NAD kinase (nadK) from Syntrophomonas wolfei subsp. wolfei is an enzyme that phosphorylates NAD to make NADP. The site considered here was built from glycine-containing loops, an arginine-rich helix and neighboring strands, and the binder was an antibody Fv.

Target sequence: MKIILVNNRFKENTEKKAQEIAGQLSALNVEVIIDNGLDEPYAGTVDFIMVLGGDGTMLRAARRYGQRAIPVLGVNMGTVGFLSNIEINELAEYLPLILREEYSLEARMMLEVAVFQQQSLLTRVFCLNELLLRSNSPRMLSFALEISGQKLEPYRGDGLIVSTTTGSTAYSLSAGGPIADPQLDAFIVTPVASHIINKRPLVVSPEREISLHLLEEREAIIGIDGQIKMDFGAENRVLIKRAPHPLLMVNLKAKPFFTSIDRSLQRQ

Starting design: VH: EVQLVQSGAEVKKPGASVKVSCKASGYTFTDYAIHWVRQAPGQGLEWIGGINTYTGDTTYRRKFQGRVTMTADTSTSTVYMELSSLRSEDTAVYYCARDESYYDYLSGTFDYWGQGTLVTVSS VL: DVQVTQSPSSLSASVGDRVTITCRSSQSLVYSEGNTYLSWYLHKPGKAPQLLIYDVSNRFSGVPDRFSGSGSGTDFTLTISSLQPEDFATYYCLQGTHFPLTFGQGTKVEIK

The predicted pose of the binder on its target:
Amino acid sequence: MKIILVNNRFKENTEKKAQEIAGQLSALNVEVIIDNGLDEPYAGTVDFIMVLGGDGTMLRAARRYGQRAIPVLGVNMGTVGFLSNIEINELAEYLPLILREEYSLEARMMLEVAVFQQQSLLTRVFCLNELLLRSNSPRMLSFALEISGQKLEPYRGDGLIVSTTTGSTAYSLSAGGPIADPQLDAFIVTPVASHIINKRPLVVSPEREISLHLLEEREAIIGIDGQIKMDFGAENRVLIKRAPHPLLMVNLKAKPFFTSIDRSLQRQ
Amino acid sequence: EVQLVQSGAEVKKPGASVKVSCKASGYTFTDYAIHWVRQAPGQGLEWIGGINTYTGDTTYRRKFQGRVTMTADTSTSTVYMELSSLRSEDTAVYYCARDESYYDYLSGTFDYWGQGTLVTVSS
Amino acid sequence: DVQVTQSPSSLSASVGDRVTITCRSSQSLVYSEGNTYLSWYLHKPGKAPQLLIYDVSNRFSGVPDRFSGSGSGTDFTLTISSLQPEDFATYYCLQGTHFPLTFGQGTKVEIK
């Protein structure tokens, strides 16, 4: 059995804990690869991914490994997030179940994001929570949104969020978007500080294609999961689709989503 | 308009503690981490640590481990940094700064800064 | 700790001059997905530091285009193409890739 441990480069105690866990697993004849983000993603075959950290560490793991259909377990290292399933002090209790593959999986939709310069593909990235289009100057943006070839009235404002249902409790919520059940597949399109009074958040079928481009020359940024940033100008467009594979989240311990909604409200 | 407003200057004796506040406004407080940076007289900038305002999770530079505590109060959009067992070399201007990335994915890039708080440690 | 060394420690220049400041890291600053967390700050006495450049080369919102950043891996440069009177300050680079976060020692730019 081969496992990837994904950890956070900013936490010295997380690195020490990752090494301790790797030692325990090696004693059980489990091969362990540690990924702190400084090296290229492991390209070989693995059976399981364990994320040691909070939601941001999970987002990185999802972008690196989410399209590979590998079970991913979130292990909280001391504070509660939306994407962790068990606490670090519970790992020993659940480890036998992990090794026997006695757990359920919850599929979480991901975005596939393709950025173009004119007709040329610049990059393709995957996203668990959201894509953010925002102004990179004091001036607001004017931009076009198309949904499966249907051109909406132009947007004016600070930007736009295209979120998964998993991302509905993140930046989208702060911008006025709805809380969505993460078991649903959908796009949530949330304007950021729109100056057009009739621009409400949209919930869109995951089968749609979403396209964004600027209507005038402005400095803008595309943000992915709040962690990747790309310059975006008048010669660019971005195409957003449902990713080919969902993130497969491991469920060892019941985490009732609806009774935990109060934590998302605290972000307001 | 993003603003970080810090508490006023402090004069302390060696061995005491100081607690500096940093009140955020103009953005969603829990979307961004807050870091603390200091500058002693005649010295450069020194990173102390940071707090994820969403989770309350903290990361401290090793030399401050055990002497520094950072907390966040989401009801007032305020971060606190408490430094204990003060020494004369802790005399510095202390800044809070926002990390431009949010979640627990810290980019270590500080887009907005507080005005600074002078802490003077003298006997 | 990753060491970040700036050069020069100070310089004097006239309004209109091109100014170049370098920042060298003891380790590569490349992180996940090619992100390189090297940023530049301007600091005037009695004021808070101000972000100029992030991710090596991206100007922060509202920063004049006379400021530019470049570099890769371990070697980075801040360039001021035509120095203005308001550019008198101390400049710092910061690496954000490795724990702990570390600043360069600073470069004082004096205008005559």

All structures here were predicted, and each verdict on binding was computed from them rather than measured. Antibody residues carry H: for the heavy chain or L: for the light chain, target residues have no prefix, and numbering runs sequentially along each chain.

In the starting model, CDR-H3 reached G54, G56, A170 and Y171. CDR-L1 lay against N36 to L38 and the helix bearing R60, R63 and R64, while both chains met the loop from R9 to E12.

## Mutant 1: H:T59Y, H:L106W and L:G96A

These mutations surrounded the R9 loop. H:T59 grazed F10 and K11, H:L106 rested against F10, and both H:L106 and L:G96 hydrogen-bonded to R9 through their backbones.

The mutant was predicted to bind better and became the best design so far. H:Y59 now lay against F10 and K11, plausibly because its ring spanned a gap that threonine could not. H:W106 kept the F10 contact but lost the R9 bond, which L:A96 retained. Elsewhere, H:Y102 gained contacts with L59, N129 and D225. Since the mutations arrived together, none could take sole credit.

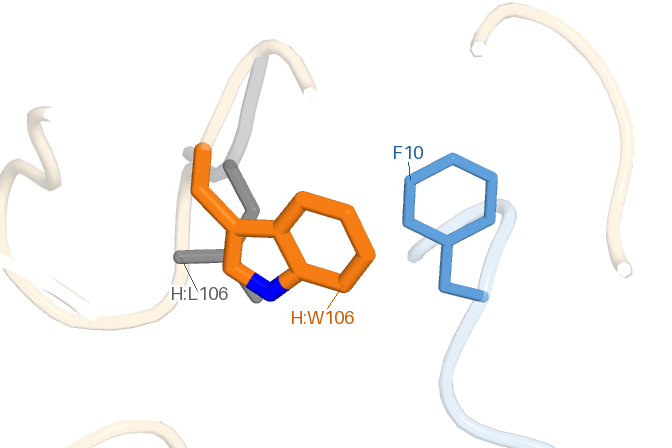
H:L106W beside F10, with the old side chain in gray, the new one in orange and the target in blue. Throughout, dashed lines are the polar contacts of just the one model drawn; the discussion ignores those that don't recur across predictions.

## Mutant 2: H:T55D, H:G56S and H:W106L

In CDR-H2, H:T55 sat against T79 and H:G56 had no lasting contact. The third mutation returned H:W106, on F10, to leucine.

Predicted binding was about the same, so mutant 1 stayed. H:D55 still met T79, H:S56 only brushed R267, and leucine recovered the backbone bond to R9 while covering F10. That recovery may have been offset by losses elsewhere, including a salt bridge from H:E100 to R134.

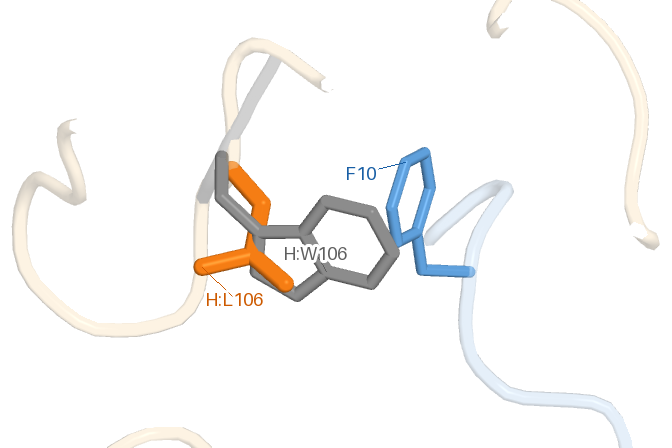
H:W106L next to the target's F10.

## Mutant 3: H:W106L and L:N35K

The same reversion beside F10 was paired with lysine at L:N35, a CDR-L1 residue that hydrogen-bonded to the backbone of Q227.

The pair made little difference to predicted binding and was dropped. H:L106 regained its R9 bond, but L:K35 merely skimmed Q227. A long, flexible lysine was probably a poor match for a bond made at asparagine's short reach.

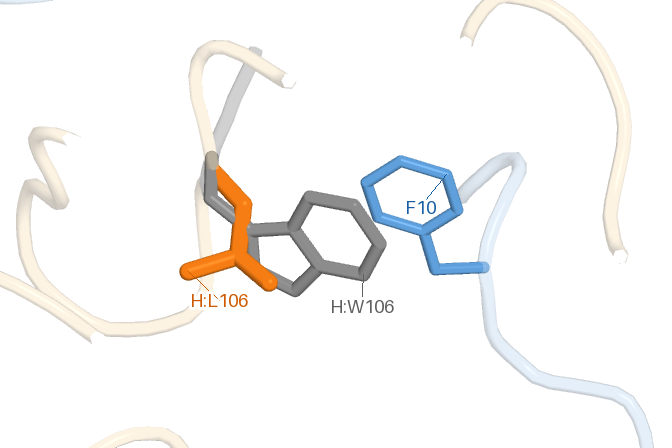
Tryptophan and leucine compared for H:W106L, with F10.

## Mutant 4: H:W106L and L:N35H

This time histidine replaced the asparagine bonded to Q227, again with leucine replacing the tryptophan on F10.

Modelled binding held level, and mutant 1 remained the best design so far. The R9 bond returned at H:L106, while L:H35 made only glancing contact with Q227, I228 and K229. The asparagine's hydrogen bond appeared dispensable in this setting.

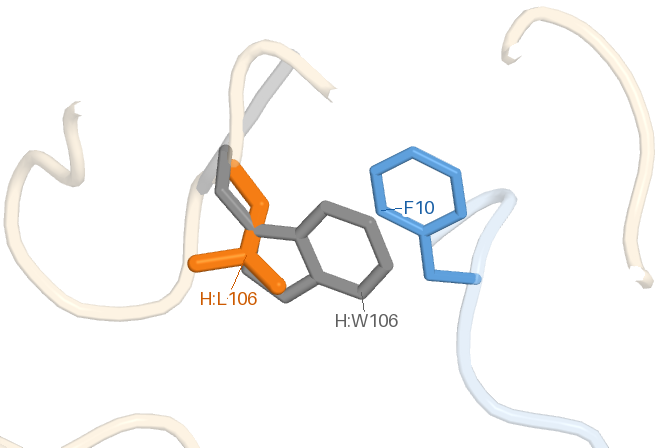
The H:W106L mutation and target residue F10.

## Mutant 5: H:D99G and H:W106L

H:D99, at the base of CDR-H3, had no persistent target partner. It became glycine, and H:W106 on F10 again became leucine.

The mutant was predicted to bind about as well and was not kept. H:G99 stayed out of the interface, and H:L106 touched F10 without regaining the R9 bond. Taken together, the reversions suggested that F10 was served about equally by leucine and the much larger tryptophan.

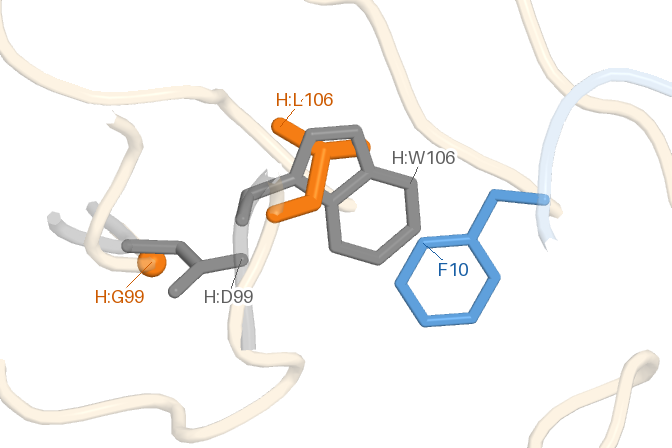
H:W106L and H:D99G, shown with F10.

## Mutant 6: H:W106L, H:T109Y, L:N58T and L:H98Q

H:W106 leaned on F10 and L:H98 on L38. Of the other replaced residues, L:N58 only grazed D231, and H:T109 made no consistent contact.

Together the mutations were predicted to improve binding slightly, and all were carried forward. H:L106 recovered the R9 bond, and L:Q98 kept the L38 contact. H:Y109 brushed K229, L:T58 lightly met N136, I221 and D231, and the unchanged H:S107 gained a hydrogen bond to K229. A closer fit around K229 may have helped, though no mutation was tested alone.

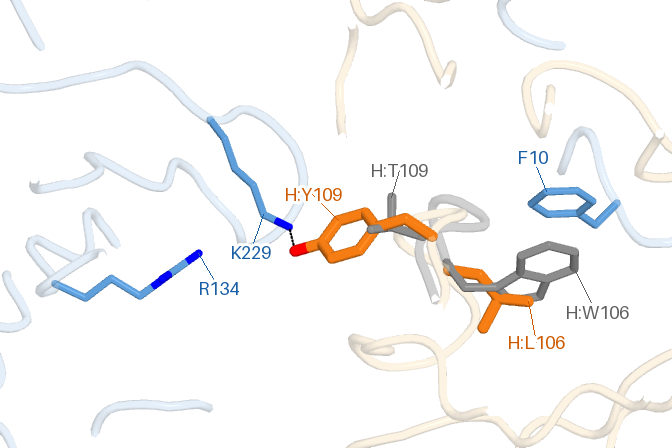
H:W106L and H:T109Y with F10, R134 and K229.

## Mutant 7: H:S101P and L:Q98H

Proline replaced H:S101, a CDR-H3 residue in faint contact with Y171, and L:Q98 on L38 went back to histidine.

This combination was predicted to impair binding and was discarded. H:P101 no longer reached the target, whereas histidine still covered L38. Backbone hydrogen bonds from H:L106 to R9 and from L:R59 to N136 disappeared. Proline restricts the backbone and lacks an amide hydrogen, so it may have disturbed CDR-H3, although its effect was not isolated.

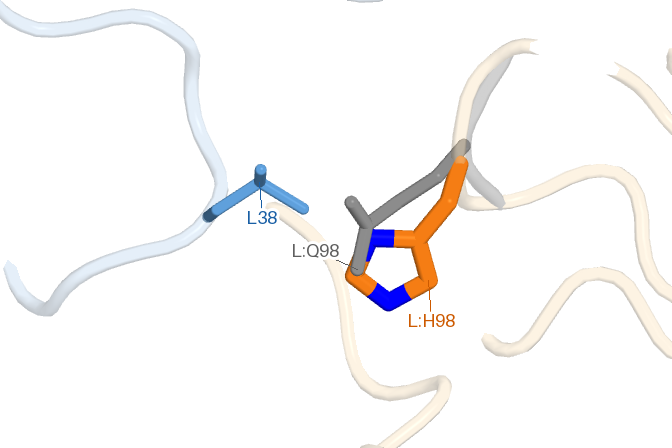
L:Q98H beside the target's L38.

## Mutant 8: L:N35S and L:F60V

L:N35, bonded to the Q227 backbone, was shortened to serine. L:F60, which had no stable target contact, became valine.

There was no real change in predicted binding, and mutant 6 stood. Serine only skimmed Q227 and I228, and H:L106 lost its hold on R9 and F10. A new salt bridge from H:D104 to K11 and a hydrogen bond from L:Q98 to R9 may have compensated.

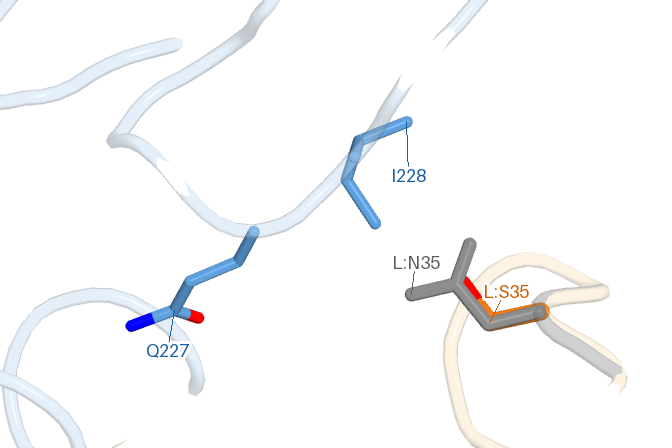
L:N35S with Q227 and I228.

## Mutant 9: H:D57E and H:Y103Q

H:D57 in CDR-H2, which lay against K11, was lengthened to glutamate. H:Y103 in CDR-H3, which rested on D55, became glutamine.

The mutant was predicted to bind worse and was set aside. H:E57 formed a salt bridge with K11 and reached T79, but H:Q103 made only loose contacts with D55, G56, L59, N129 and A170. A flexible polar side chain probably filled this space less well than a ring, a loss the new salt bridge apparently could not repay.

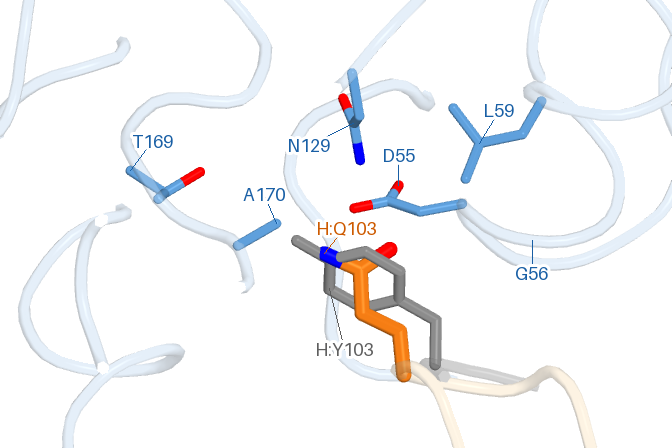
H:Y103Q among D55, G56, L59, N129, T169 and A170.

## Mutant 10: L:T58R

A single mutation put arginine at L:T58, a CDR-L2 residue just within reach of N136, I221 and D231.

Computed binding hardly moved, leaving mutant 6 as the best design so far. Arginine formed a salt bridge with D231, lay along K229 and hydrogen-bonded to its backbone. However, hydrogen bonds from H:T55 to T79, H:L106 to R9 and H:S107 to K229 were lost. The local gain seemed to be cancelled across the wider interface.

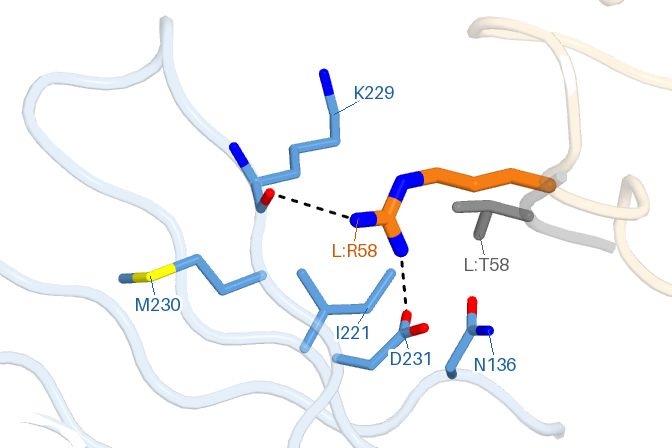
L:T58R with N136, I221, K229, M230 and D231.

## Mutant 11: H:T30D, H:Y103F and L:T58R

Arginine again replaced the loosely engaged L:T58. Alongside it, H:T30, which grazed R267, became aspartate, and H:Y103 on D55 lost its hydroxyl.

Predicted binding improved slightly, making this the best design so far. H:F103 fitted against both D55 and A170, L:R58 repeated its contacts with K229 and D231, and H:D30 still only brushed R267. Because arginine alone had been neutral, the gain probably involved a heavy-chain mutation or the combination. Compared with glutamine, phenylalanine suggested that the ring at H:103 mattered more than a polar tip.

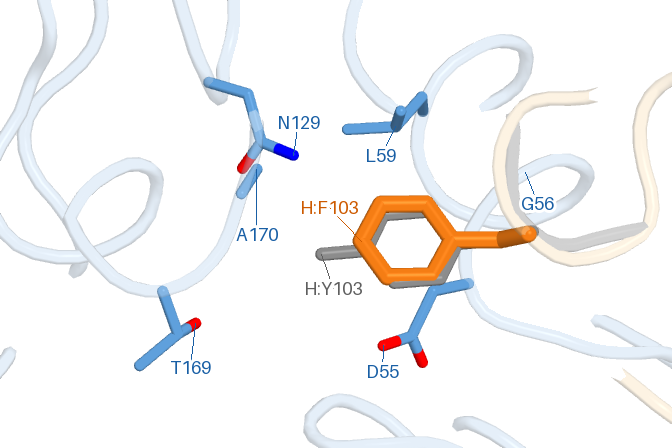
H:Y103F surrounded by D55, G56, L59, N129, T169 and A170.

## Mutant 12: L:F60V and L:Q98H

Valine replaced L:F60, which had no regular target partner, and histidine replaced L:Q98 against L38.

The mutations left predicted binding essentially unchanged and were not adopted. L:V60 made no contact, and L:H98 kept the one with L38. Either histidine or glutamine seemed adequate there, pointing to proline as the likelier cause of mutant 7's decline.

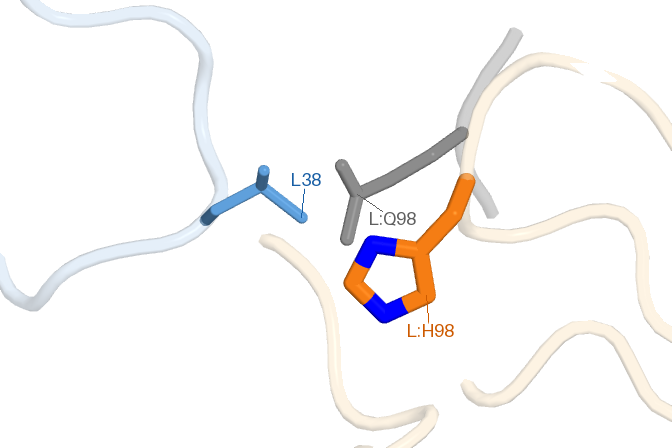
The L:Q98H mutation next to L38.

## Mutant 13: H:Y105L

H:Y105 in CDR-H3 lay against Q227 and hydrogen-bonded to its backbone. Leucine took its place, with no other mutation.

The change was predicted to impair binding, so tyrosine stayed. H:L105 touched N8, G56 and Q227, but its side chain could not form the hydrogen bond. H:D104 also lost its close fit with G56, as did H:Y59 and H:L106 with F10. The tyrosine likely both anchored the loop and helped position its neighbors.

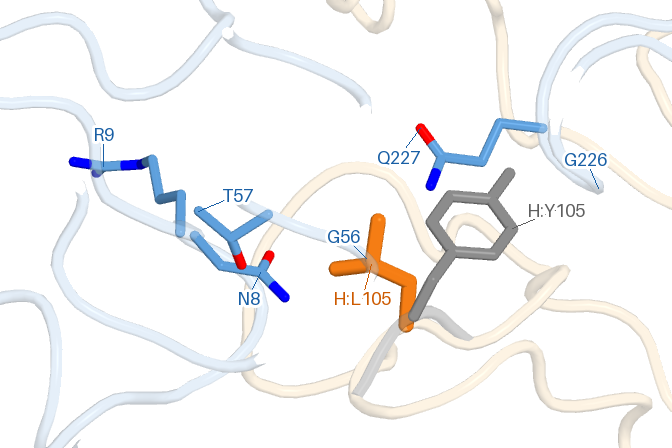
H:Y105L with N8, R9, G56, T57, G226 and Q227.

## Mutant 14: H:L106M, L:N35S and L:Q98H

Before these mutations, H:L106 sat on F10, L:N35 bonded to the Q227 backbone, and L:Q98 met L38.

The mutant was predicted to bind much like mutant 11 and was not carried forward. Methionine covered F10 and made the backbone bond to R9, serine only grazed Q227 and I228, and histidine stayed on L38. Light-chain contacts with K229 thinned, perhaps balancing the gains. F10 again appeared tolerant of different hydrophobic partners.

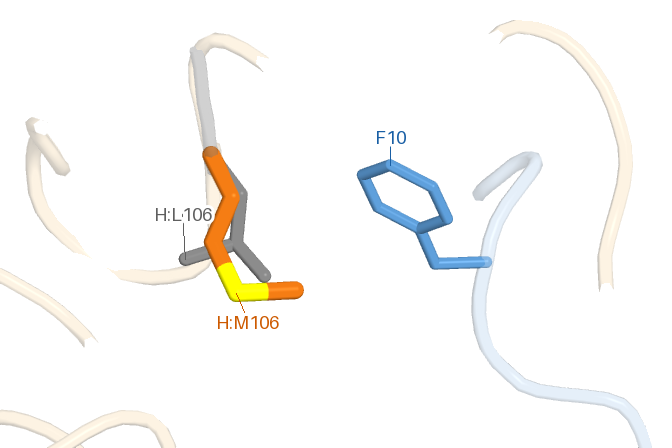
H:L106M beside F10.

## What the predictions favored

The best design overall was mutant 11: VH: EVQLVQSGAEVKKPGASVKVSCKASGYTFDDYAIHWVRQAPGQGLEWIGGINTYTGDTYYRRKFQGRVTMTADTSTSTVYMELSSLRSEDTAVYYCARDESYFDYLSGYFDYWGQGTLVTVSS VL: DVQVTQSPSSLSASVGDRVTITCRSSQSLVYSEGNTYLSWYLHKPGKAPQLLIYDVSRRFSGVPDRFSGSGSGTDFTLTISSLQPEDFATYYCLQATQFPLTFGQGTKVEIK

It carried H:T30D, H:T59Y, H:Y103F, H:T109Y, L:N58R, L:G96A and L:H98Q. It was predicted to bind far better than the starting design, with a confidently modelled interface.

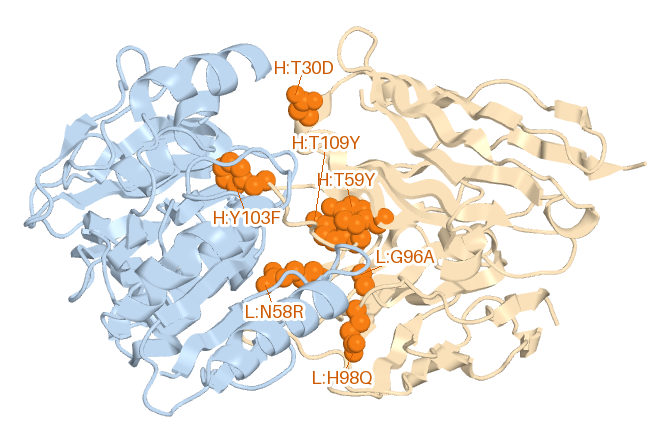
The whole final complex, with the target in pale blue, the binder in pale orange and side chains that differ from the start as orange spheres.

The predictions favored an aromatic-rich CDR-H3 at the center of the site. H:Y102 fitted among L59, A170, Y171, D225 and G226 while hydrogen-bonding to N129 and E130. Beside it, the models favored a ring at H:103 and a tyrosine at H:105 to engage Q227, with H:D104 bonding to the backbones of G54, G56 and T57. F10 was covered by H:Y59, L:L101 and a hydrophobic residue at H:106, where leucine, methionine and tryptophan all seemed acceptable.

The light chain supplied polar and charged partners. L:Y31, L:S32 and L:E33, never varied, met R60, R64 and R63 respectively. L:D55 paired with K229 and L:R58 with D231, although that arginine brought no predicted gain alone. L:35, L:60 and L:98 tolerated the substitutions tried.

The predictions argued against leucine at H:105 and, less directly, against glutamine at H:103 and proline at H:101. They favored preserving the shape and rings of CDR-H3 over adding salt bridges around it.